# Shaping a minibinder against a BON domain-containing protein

The target is a BON domain-containing protein from an Armatimonadota bacterium, possibly a single domain of it: MQSGDKDLARTVRKELSRRALDITEVQVSCVNGLVHLNGRVKPLPGRVGDFDAEMDSIQKSLRTNSHIREVIFEWQTPYQSTGDKMKKDAARK

The starting binder is a minibinder of 93 residues: QARRLSPEEILARMREYERQNGPPSSEAEIDAFFAELTRGSDDEPFAEAMRLARSNARFYLQDQEDLDEEDAREMFEAAERVLELYLEFLAQQ

Backbone model:
């Protein structure tokens, strides 16, 4: 039983749900402080202009969480450059 | 004759449901909640918004059978935000 991983996954889901995003196809899994974000993330209709800011906000929020060792972005985004930036930023030491 | 609900009426029904029943906390209760929001009306113009809000609510249930009270309230508030944003978008069309 990895109770800390379940609590971390719940926290990450809450952080995603607070944003103007379509997360219907997103999957979150956490193993030993490693957060895996899979599936597909999209902006809500009418909120496309906010998408890049929302992605930046998610990265900042997750980076400041002391229980997260690393975030692995495997999800698809509507803009390839946004997805590539998130993976690059998450890999920084 | 069925009539079209306004965004304000849908949100008022959400709040009244929560006042009378508390926030829904299981998959079955979430499905019943969203069915009640459009009872007695033509809900076709808002069907996509309702689908997205329901999916956001179900996102909280991943890997869980029922939500505790705090998570159920957070789920309810997130669903309300998604509906509010999407309904505002539709009203502008």
């Amino acid at each position: 039983m990895q109770s800390g991983d379940k609590d971390l996954a719940r926290t990450v889901r809450k952080e995603l749900s607070r944003r103007a995003l379509d997360i219907t196809e997103v999957q979150v899994s956490c193993v030993n402080g490693l957060v895996h974000l899979n599936g597909r993330v999209k902006p809500l209709p009418g909120r496309v202009g906010d998408f890049d800011a929302e992605m930046d906000s998610i990265q900042k929020s997750l980076r400041t969480n002391s229980h997260i060792r690393e975030v692995i972005f495997e999800w698809q985004t509507p803009y390839q450059s946004t997805g590539d930036k998130m993976k690059k930023d998450a890999a920084r030491k | 004759q069925a009539r079209r609900l306004s965004p304000e009426e849908i949100l008022a029904r959400m709040r009244e449901y929560e006042r009378q029943n508390g926030p829904p906390s299981s998959e079955a209760e979430i499905d019943a909640f969203f069915a009640e929001l459009t009872r007695g009306s033509d809900d076709e113009p808002f069907a996509e918004a309702m689908r997205l809000a329901r999916s956001n609510a179900r996102f909280y249930l991943q890997d869980q059978e029922d939500l505790d009270e705090e998570d159920a309230r957070e789920m309810f508030e997130a669903a309300e935000r998604v509906l509010e944003l999407y309904l505002e978008f539709l009203a502008q069309q």

The site on the target includes a helical stretch bearing R10, R13, K14, L16, S17 and R18, a loop running from R19 to T24, the strand residues V26 and V28, and a second loop from L44 to R47. The binder approaches it with helices 3 and 4 and the loop between them.

All structures and binding outcomes described here are computed, and none has been measured. Each round alters the parent sequence, meaning the best design so far, and is judged against it.

## Round 1: S41->V and S55->A

In terms of binding the target, S41->V and S55->A together are predicted to make the binder superior to the parent sequence. Binder position 41 lies in a loop and makes no steady target contact as either residue. Position 55, in helix 3, rests against the target's T24 both before and after. Elsewhere, the binder's L85 gains contact with target A20, while its Y60 loses contact with S17.

Alanine favors a helix more than serine does and may suit the methyl group of T24, but neither swap is tested alone, so the credit cannot be assigned. Both are carried forward.

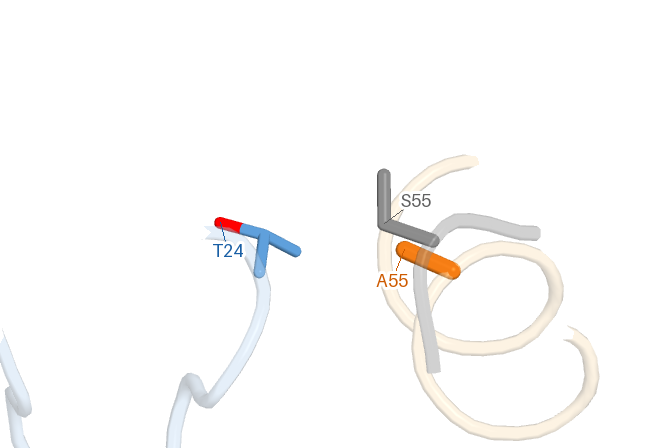
S55->A beside target T24, with the old side chain in gray, the new one in orange and the target's residues in blue. Dashes in these pictures mark polar contacts in a single prediction; the text goes by what most predictions agree on, which may be fewer bonds.

## Round 2: F89->Y

Should the binder carry F89->Y, its predicted affinity for the target will rise. In helix 4, either aromatic ring lies against the target's P45 and G46. Proline and glycine offer an exposed surface that suits a flat ring, and tyrosine preserves that arrangement. Its hydroxyl makes no new hydrogen bond to the target, so the contacts leave the gain unexplained. Y89 joins the parent sequence.

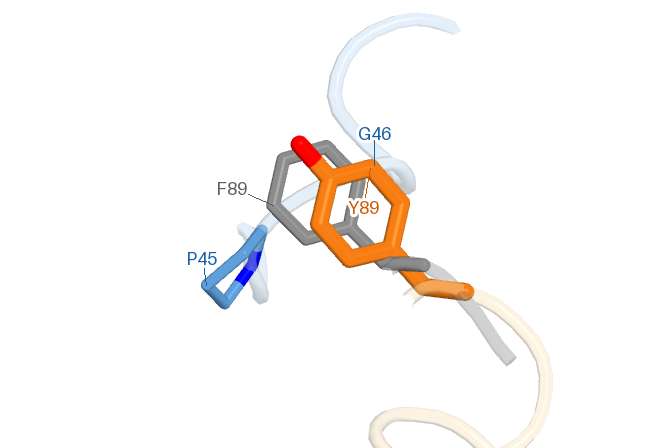
F89->Y next to the target's P45 and G46.

## Round 3: V82->Q

Computed affinity following V82->Q turns out much lower. Glutamine still touches the target's L44 from helix 4, as valine does, but the binder's L85 loses A20. New packing of binder D71 on target R10, and of binder E74 on target K14, does not compensate. A long, polar amide is probably a poor replacement for a compact hydrocarbon beside leucine. V82 stays.

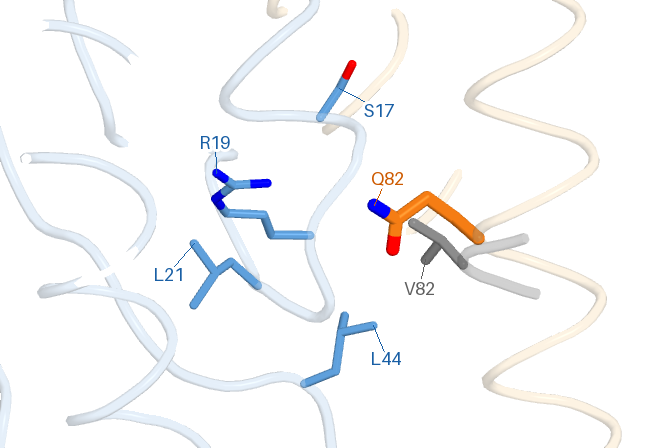
V82->Q with target residues S17, R19, L21 and L44.

## Round 4: F59->Y

As modelled, F59->Y makes the binder far inferior to the parent sequence. From helix 3, phenylalanine nestles among the target's R13, L16, I23, V26 and V28, a largely hydrophobic pocket. Tyrosine keeps R13, I23 and V26 and forms a hydrogen bond to the V26 backbone, but loses L16 and V28.

The hydroxyl presumably shifts the ring out of its close fit, and the new bond does not repay the lost packing. The parent keeps F59.

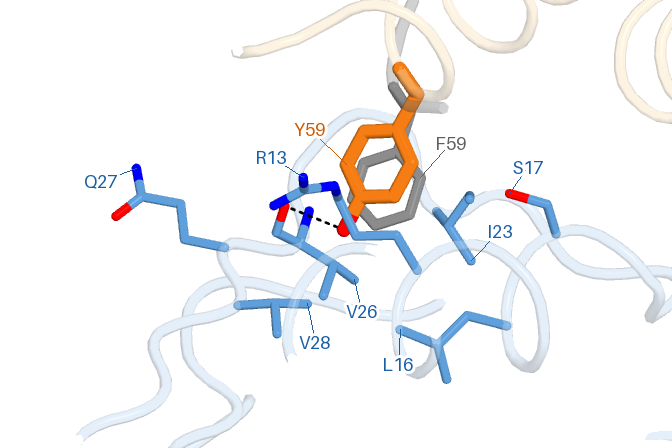
F59->Y among target residues R13, L16, S17, I23, V26, Q27 and V28.

## Round 5: L52->E

With L52->E, the binder's affinity is expected to fall steeply. Here the helix 3 leucine only grazes the target's D22, T24, L44 and P45, yet the glutamate variant yields no reliable bound structure. A negative charge near D22 and the nonpolar L44 and P45 is a plausible cause, as is the loss of leucine's hydrophobic bulk. The swap is dropped.

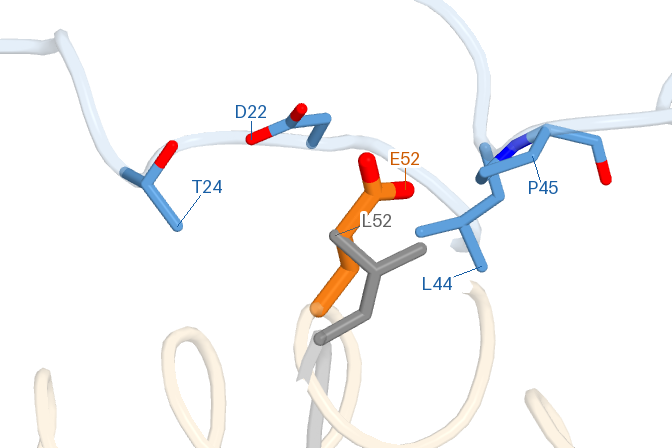
L52->E near the target's D22, T24, L44 and P45.

## Round 6: A55->R

Predicted affinity after A55->R is much lower. Arginine touches the target's T24 just as alanine does, and forms no salt bridge with nearby D22. The binder's E74 gains packing on target K14, but its F59 loses V28. A large side chain one helical turn from F59 may keep that ring from settling fully into its pocket. A55 remains.

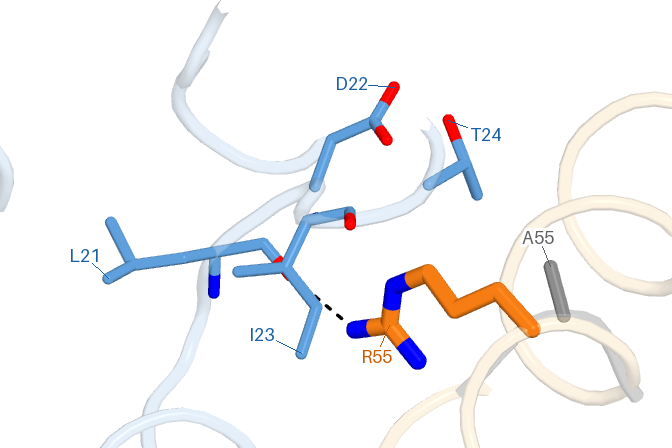
A55->R beside target residues L21, D22, I23 and T24.

## Round 7: Q64->N

For binding the target, Q64->N is predicted to leave the binder inferior to the parent sequence. In the loop after helix 3, glutamine merely brushes the target's R10, whereas the shorter asparagine packs against it and makes a hydrogen bond. These added contacts do not explain the decline, and they show that a better-connected residue need not mean a better design. Q64 is retained.

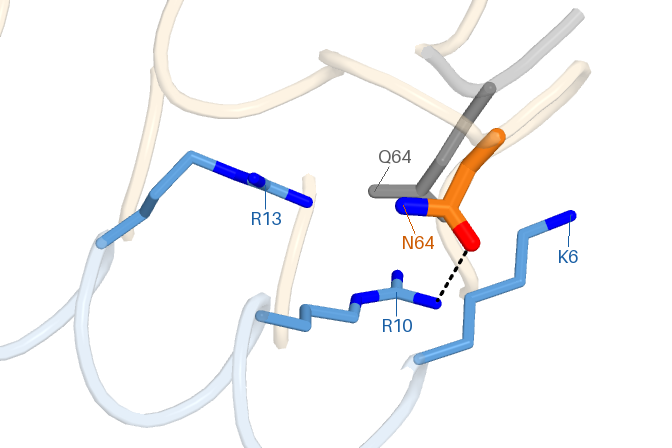
Q64->N with the target's K6, R10 and R13.

## Round 8: L61->M

Should the binder carry L61->M, its computed affinity will rise sharply. Neither residue at this helix 3 position makes steady contact with the target, and the only change at the interface is that binder A55 no longer touches target T24.

The contacts cannot account for so large a gain. Flexible methionine might adjust the binder's internal packing and so the presentation of neighboring F59 and Y60, though this is conjecture. M61 enters the parent sequence.

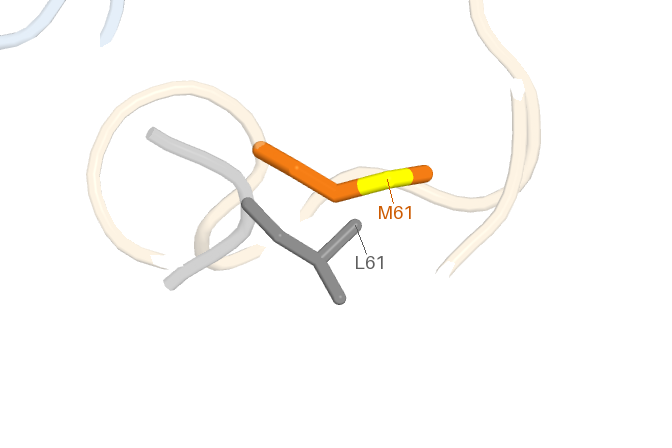
L61->M, with no target residue close enough to be drawn.

## Round 9: V82->T

Modelled affinity following V82->T turns out lower. Threonine keeps the contact with target L44, and the backbone of binder Q62 gains a hydrogen bond to target R13. Because threonine has nearly the shape of valine, with a hydroxyl in place of a methyl, the loss points to polarity as the problem. Its similar shape may be why it costs less than glutamine does. V82 is kept.

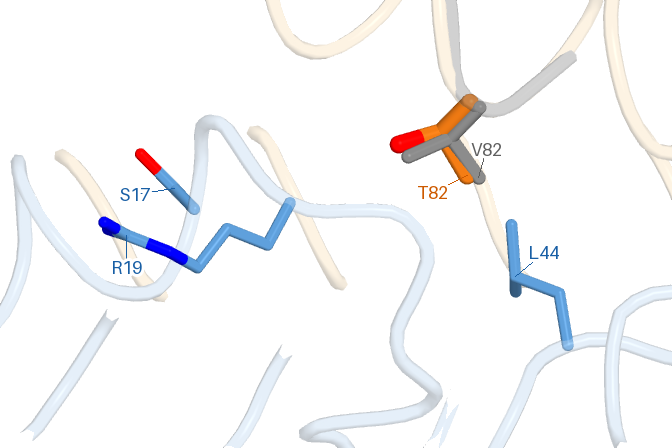
V82->T near target residues S17, R19 and L44.

## Round 10: Y89->K

Y89->K is predicted to make the binder far inferior to the parent sequence. Lysine gives up the ring's packing on target P45 and G46, instead making a hydrogen bond to the G46 backbone and touching V48.

The rest of the interface shifts too. Binder E48 and L52 pick up target P45, binder N56 trades its packing and backbone hydrogen bond with S17 for contact with I23, and binder F59 loses V28. This suggests that a ring at position 89 helps hold the whole pose in register. Y89 stays.

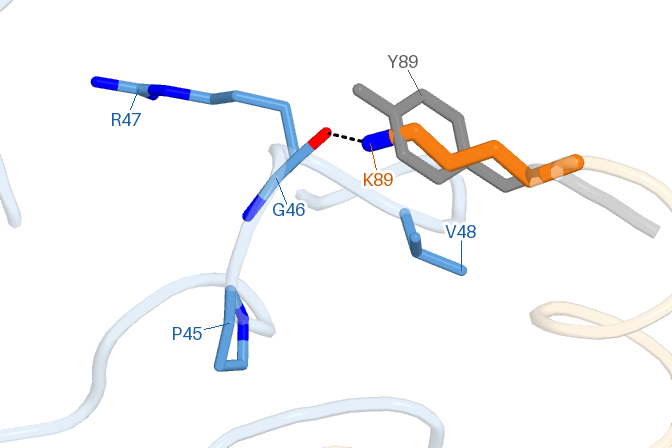
Y89->K with the old binder laid onto the new pose, showing target P45, G46, R47 and V48.

## Round 11: R51->F

If the binder carries R51->F, its predicted affinity will hold roughly steady. Arginine in helix 3 makes only glancing contact with the target's T24, while phenylalanine packs against it. This probably marks a tolerant edge of the interface, where a ring finds too little surface to bury. With no clear gain, the parent retains R51.

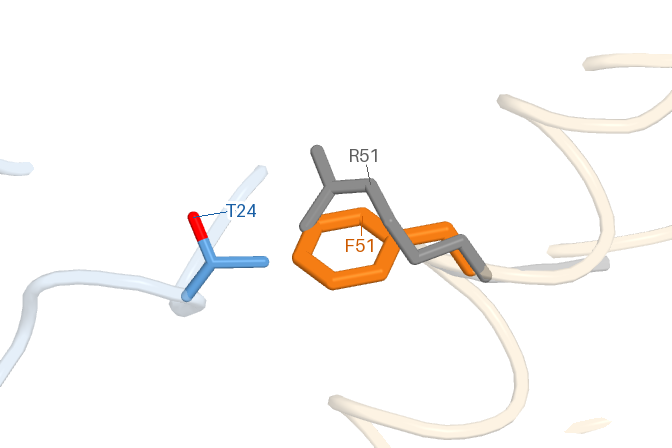
R51->F beside the target's T24.

## Round 12: F59->I and L85->E

Computed affinity following F59->I and L85->E together is far lower, and no dependable pose emerges. In the parent, F59 fills the target pocket of R13, L16, I23, V26 and V28, while L85 in helix 4 covers target A20 and L44. Isoleucine may underfill the pocket, and glutamate would put a charge on a nonpolar patch. Either or both could be responsible, and neither swap is carried forward.

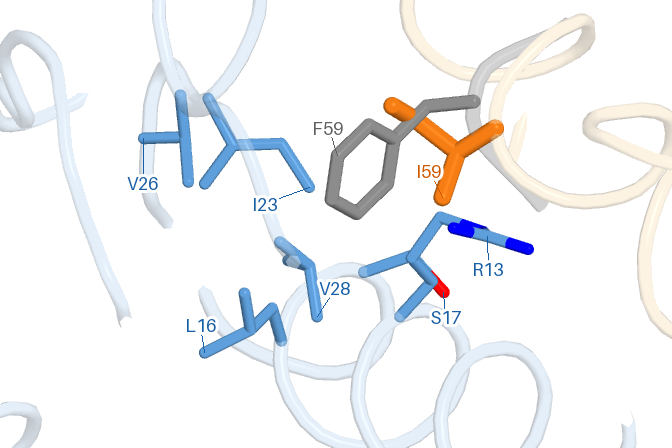
F59->I among target residues R13, L16, S17, I23, V26 and V28.

## Round 13: V82->E

As a ligand for the target, the V82->E variant is predicted to be far inferior to the parent sequence. Valine rests on target L44, but with glutamate the complex cannot be modelled with confidence. Together with glutamine and threonine, this suggests that the position needs a nonpolar side chain, even though the target's basic R19 lies nearby. V82 remains.

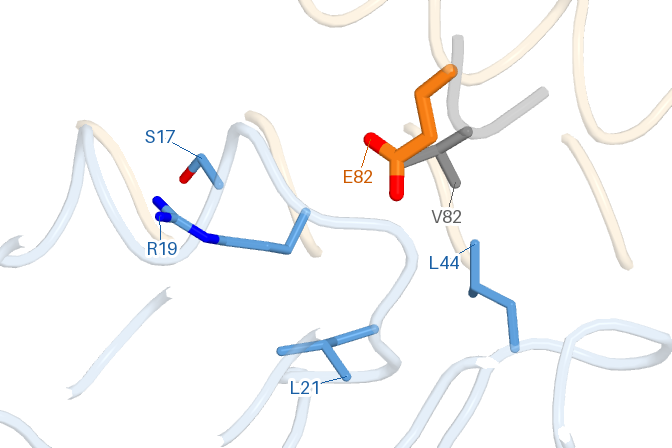
V82->E with the target's S17, R19, L21 and L44.

## Round 14: D63->S

Should the binder carry D63->S, its affinity is expected to fall. The loop aspartate forms a salt bridge with target R13. Serine replaces this with a hydrogen bond to R10, and binder A55 regains contact with target T24. A neutral hydroxyl is probably a weaker partner than a carboxylate for this strongly basic helix face. The parent keeps D63.

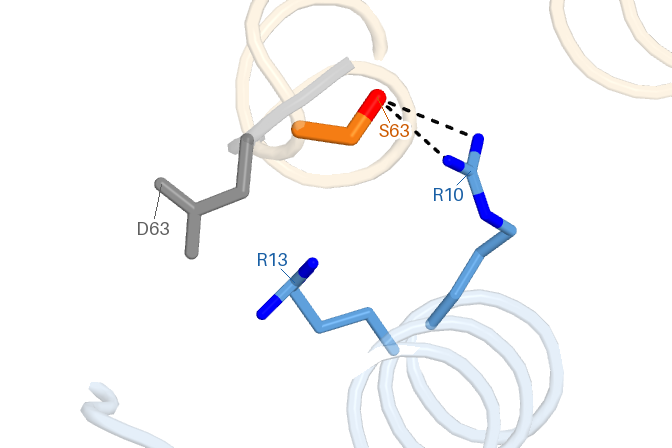
D63->S next to target R10 and R13.

## Round 15: L52->G

Predicted affinity after L52->G turns out much lower. Leucine lies against the target's D22 in the parent, whereas the glycine variant has no trustworthy bound pose. Glycine removes the side chain and may also loosen helix 3. Since both glycine and glutamate fare badly, charge repulsion cannot be the whole story, and leucine's nonpolar bulk likely matters. L52 stays.

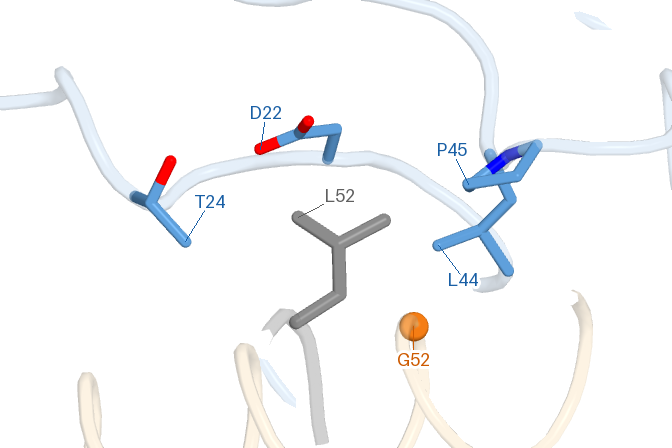
L52->G near target residues D22, T24, L44 and P45.

## Round 16: Y89->F

In terms of binding the target, Y89->F is predicted to leave the binder on par with the parent sequence. Both rings lie on target P45 and G46. The advantage of tyrosine in round 2 does not reappear in this background, so the hydroxyl seems at most a context-dependent help. Set against the lysine result, the ring appears to be what matters. Y89 is retained.

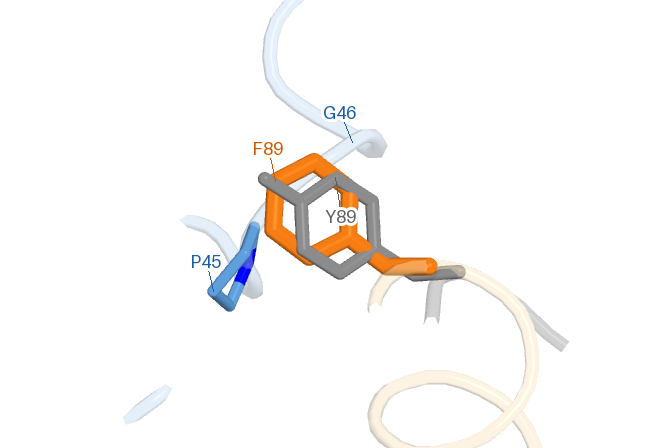
Y89->F against the target's P45 and G46.

## The resulting design

The best design overall is the parent sequence established in round 8: QARRLSPEEILARMREYERQNGPPSSEAEIDAFFAELTRGVDDEPFAEAMRLARANARFYMQDQEDLDEEDAREMFEAAERVLELYLEYLAQQ

It carries S41->V, S55->A, L61->M and F89->Y. It is predicted to bind far better than the starting binder, and its interface is modelled with confidence.

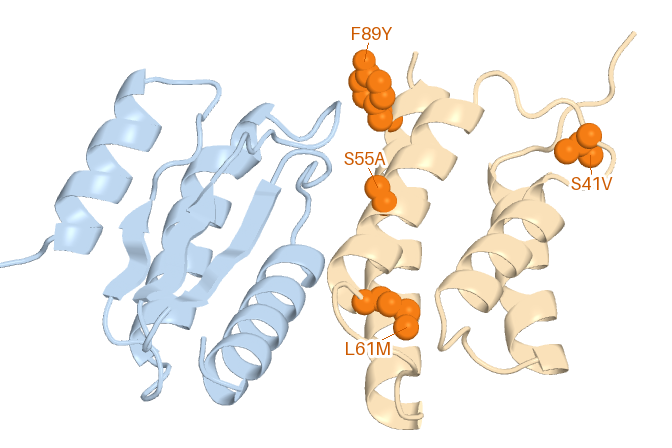
The whole final complex, with the target in pale blue, the binder in pale orange and the side chains that differ from the start as orange spheres.

## What this target wants from a binder

The predictions favor a hydrophobic center. Binder position 59 suits phenylalanine, seated among target R13, L16, I23, V26 and V28. Position 82 suits a compact, nonpolar valine against L44, position 52 a leucine near D22, and position 89 an aromatic ring on P45 and G46. Binder L85 on A20 and L44, and Y86 on P45, extend this surface, though neither is tested alone.

Around that center, the models pair acidic binder residues with basic target ones: D63 with R13, D71 with K14, E74 with R18 and E88 with R47. Only D63 is tested, and it is preferred to serine. Binder N56 and Y60 also meet the target helix at S17. The predictions further favor a small residue at 55, glutamine over asparagine at 64 and, away from the interface, methionine at 61.

They disfavor a hydroxyl on the ring at 59, polar or charged residues at 82, glutamate or glycine at 52, arginine at 55 and lysine at 89. Above all, they argue against giving up close nonpolar packing for an extra hydrogen bond.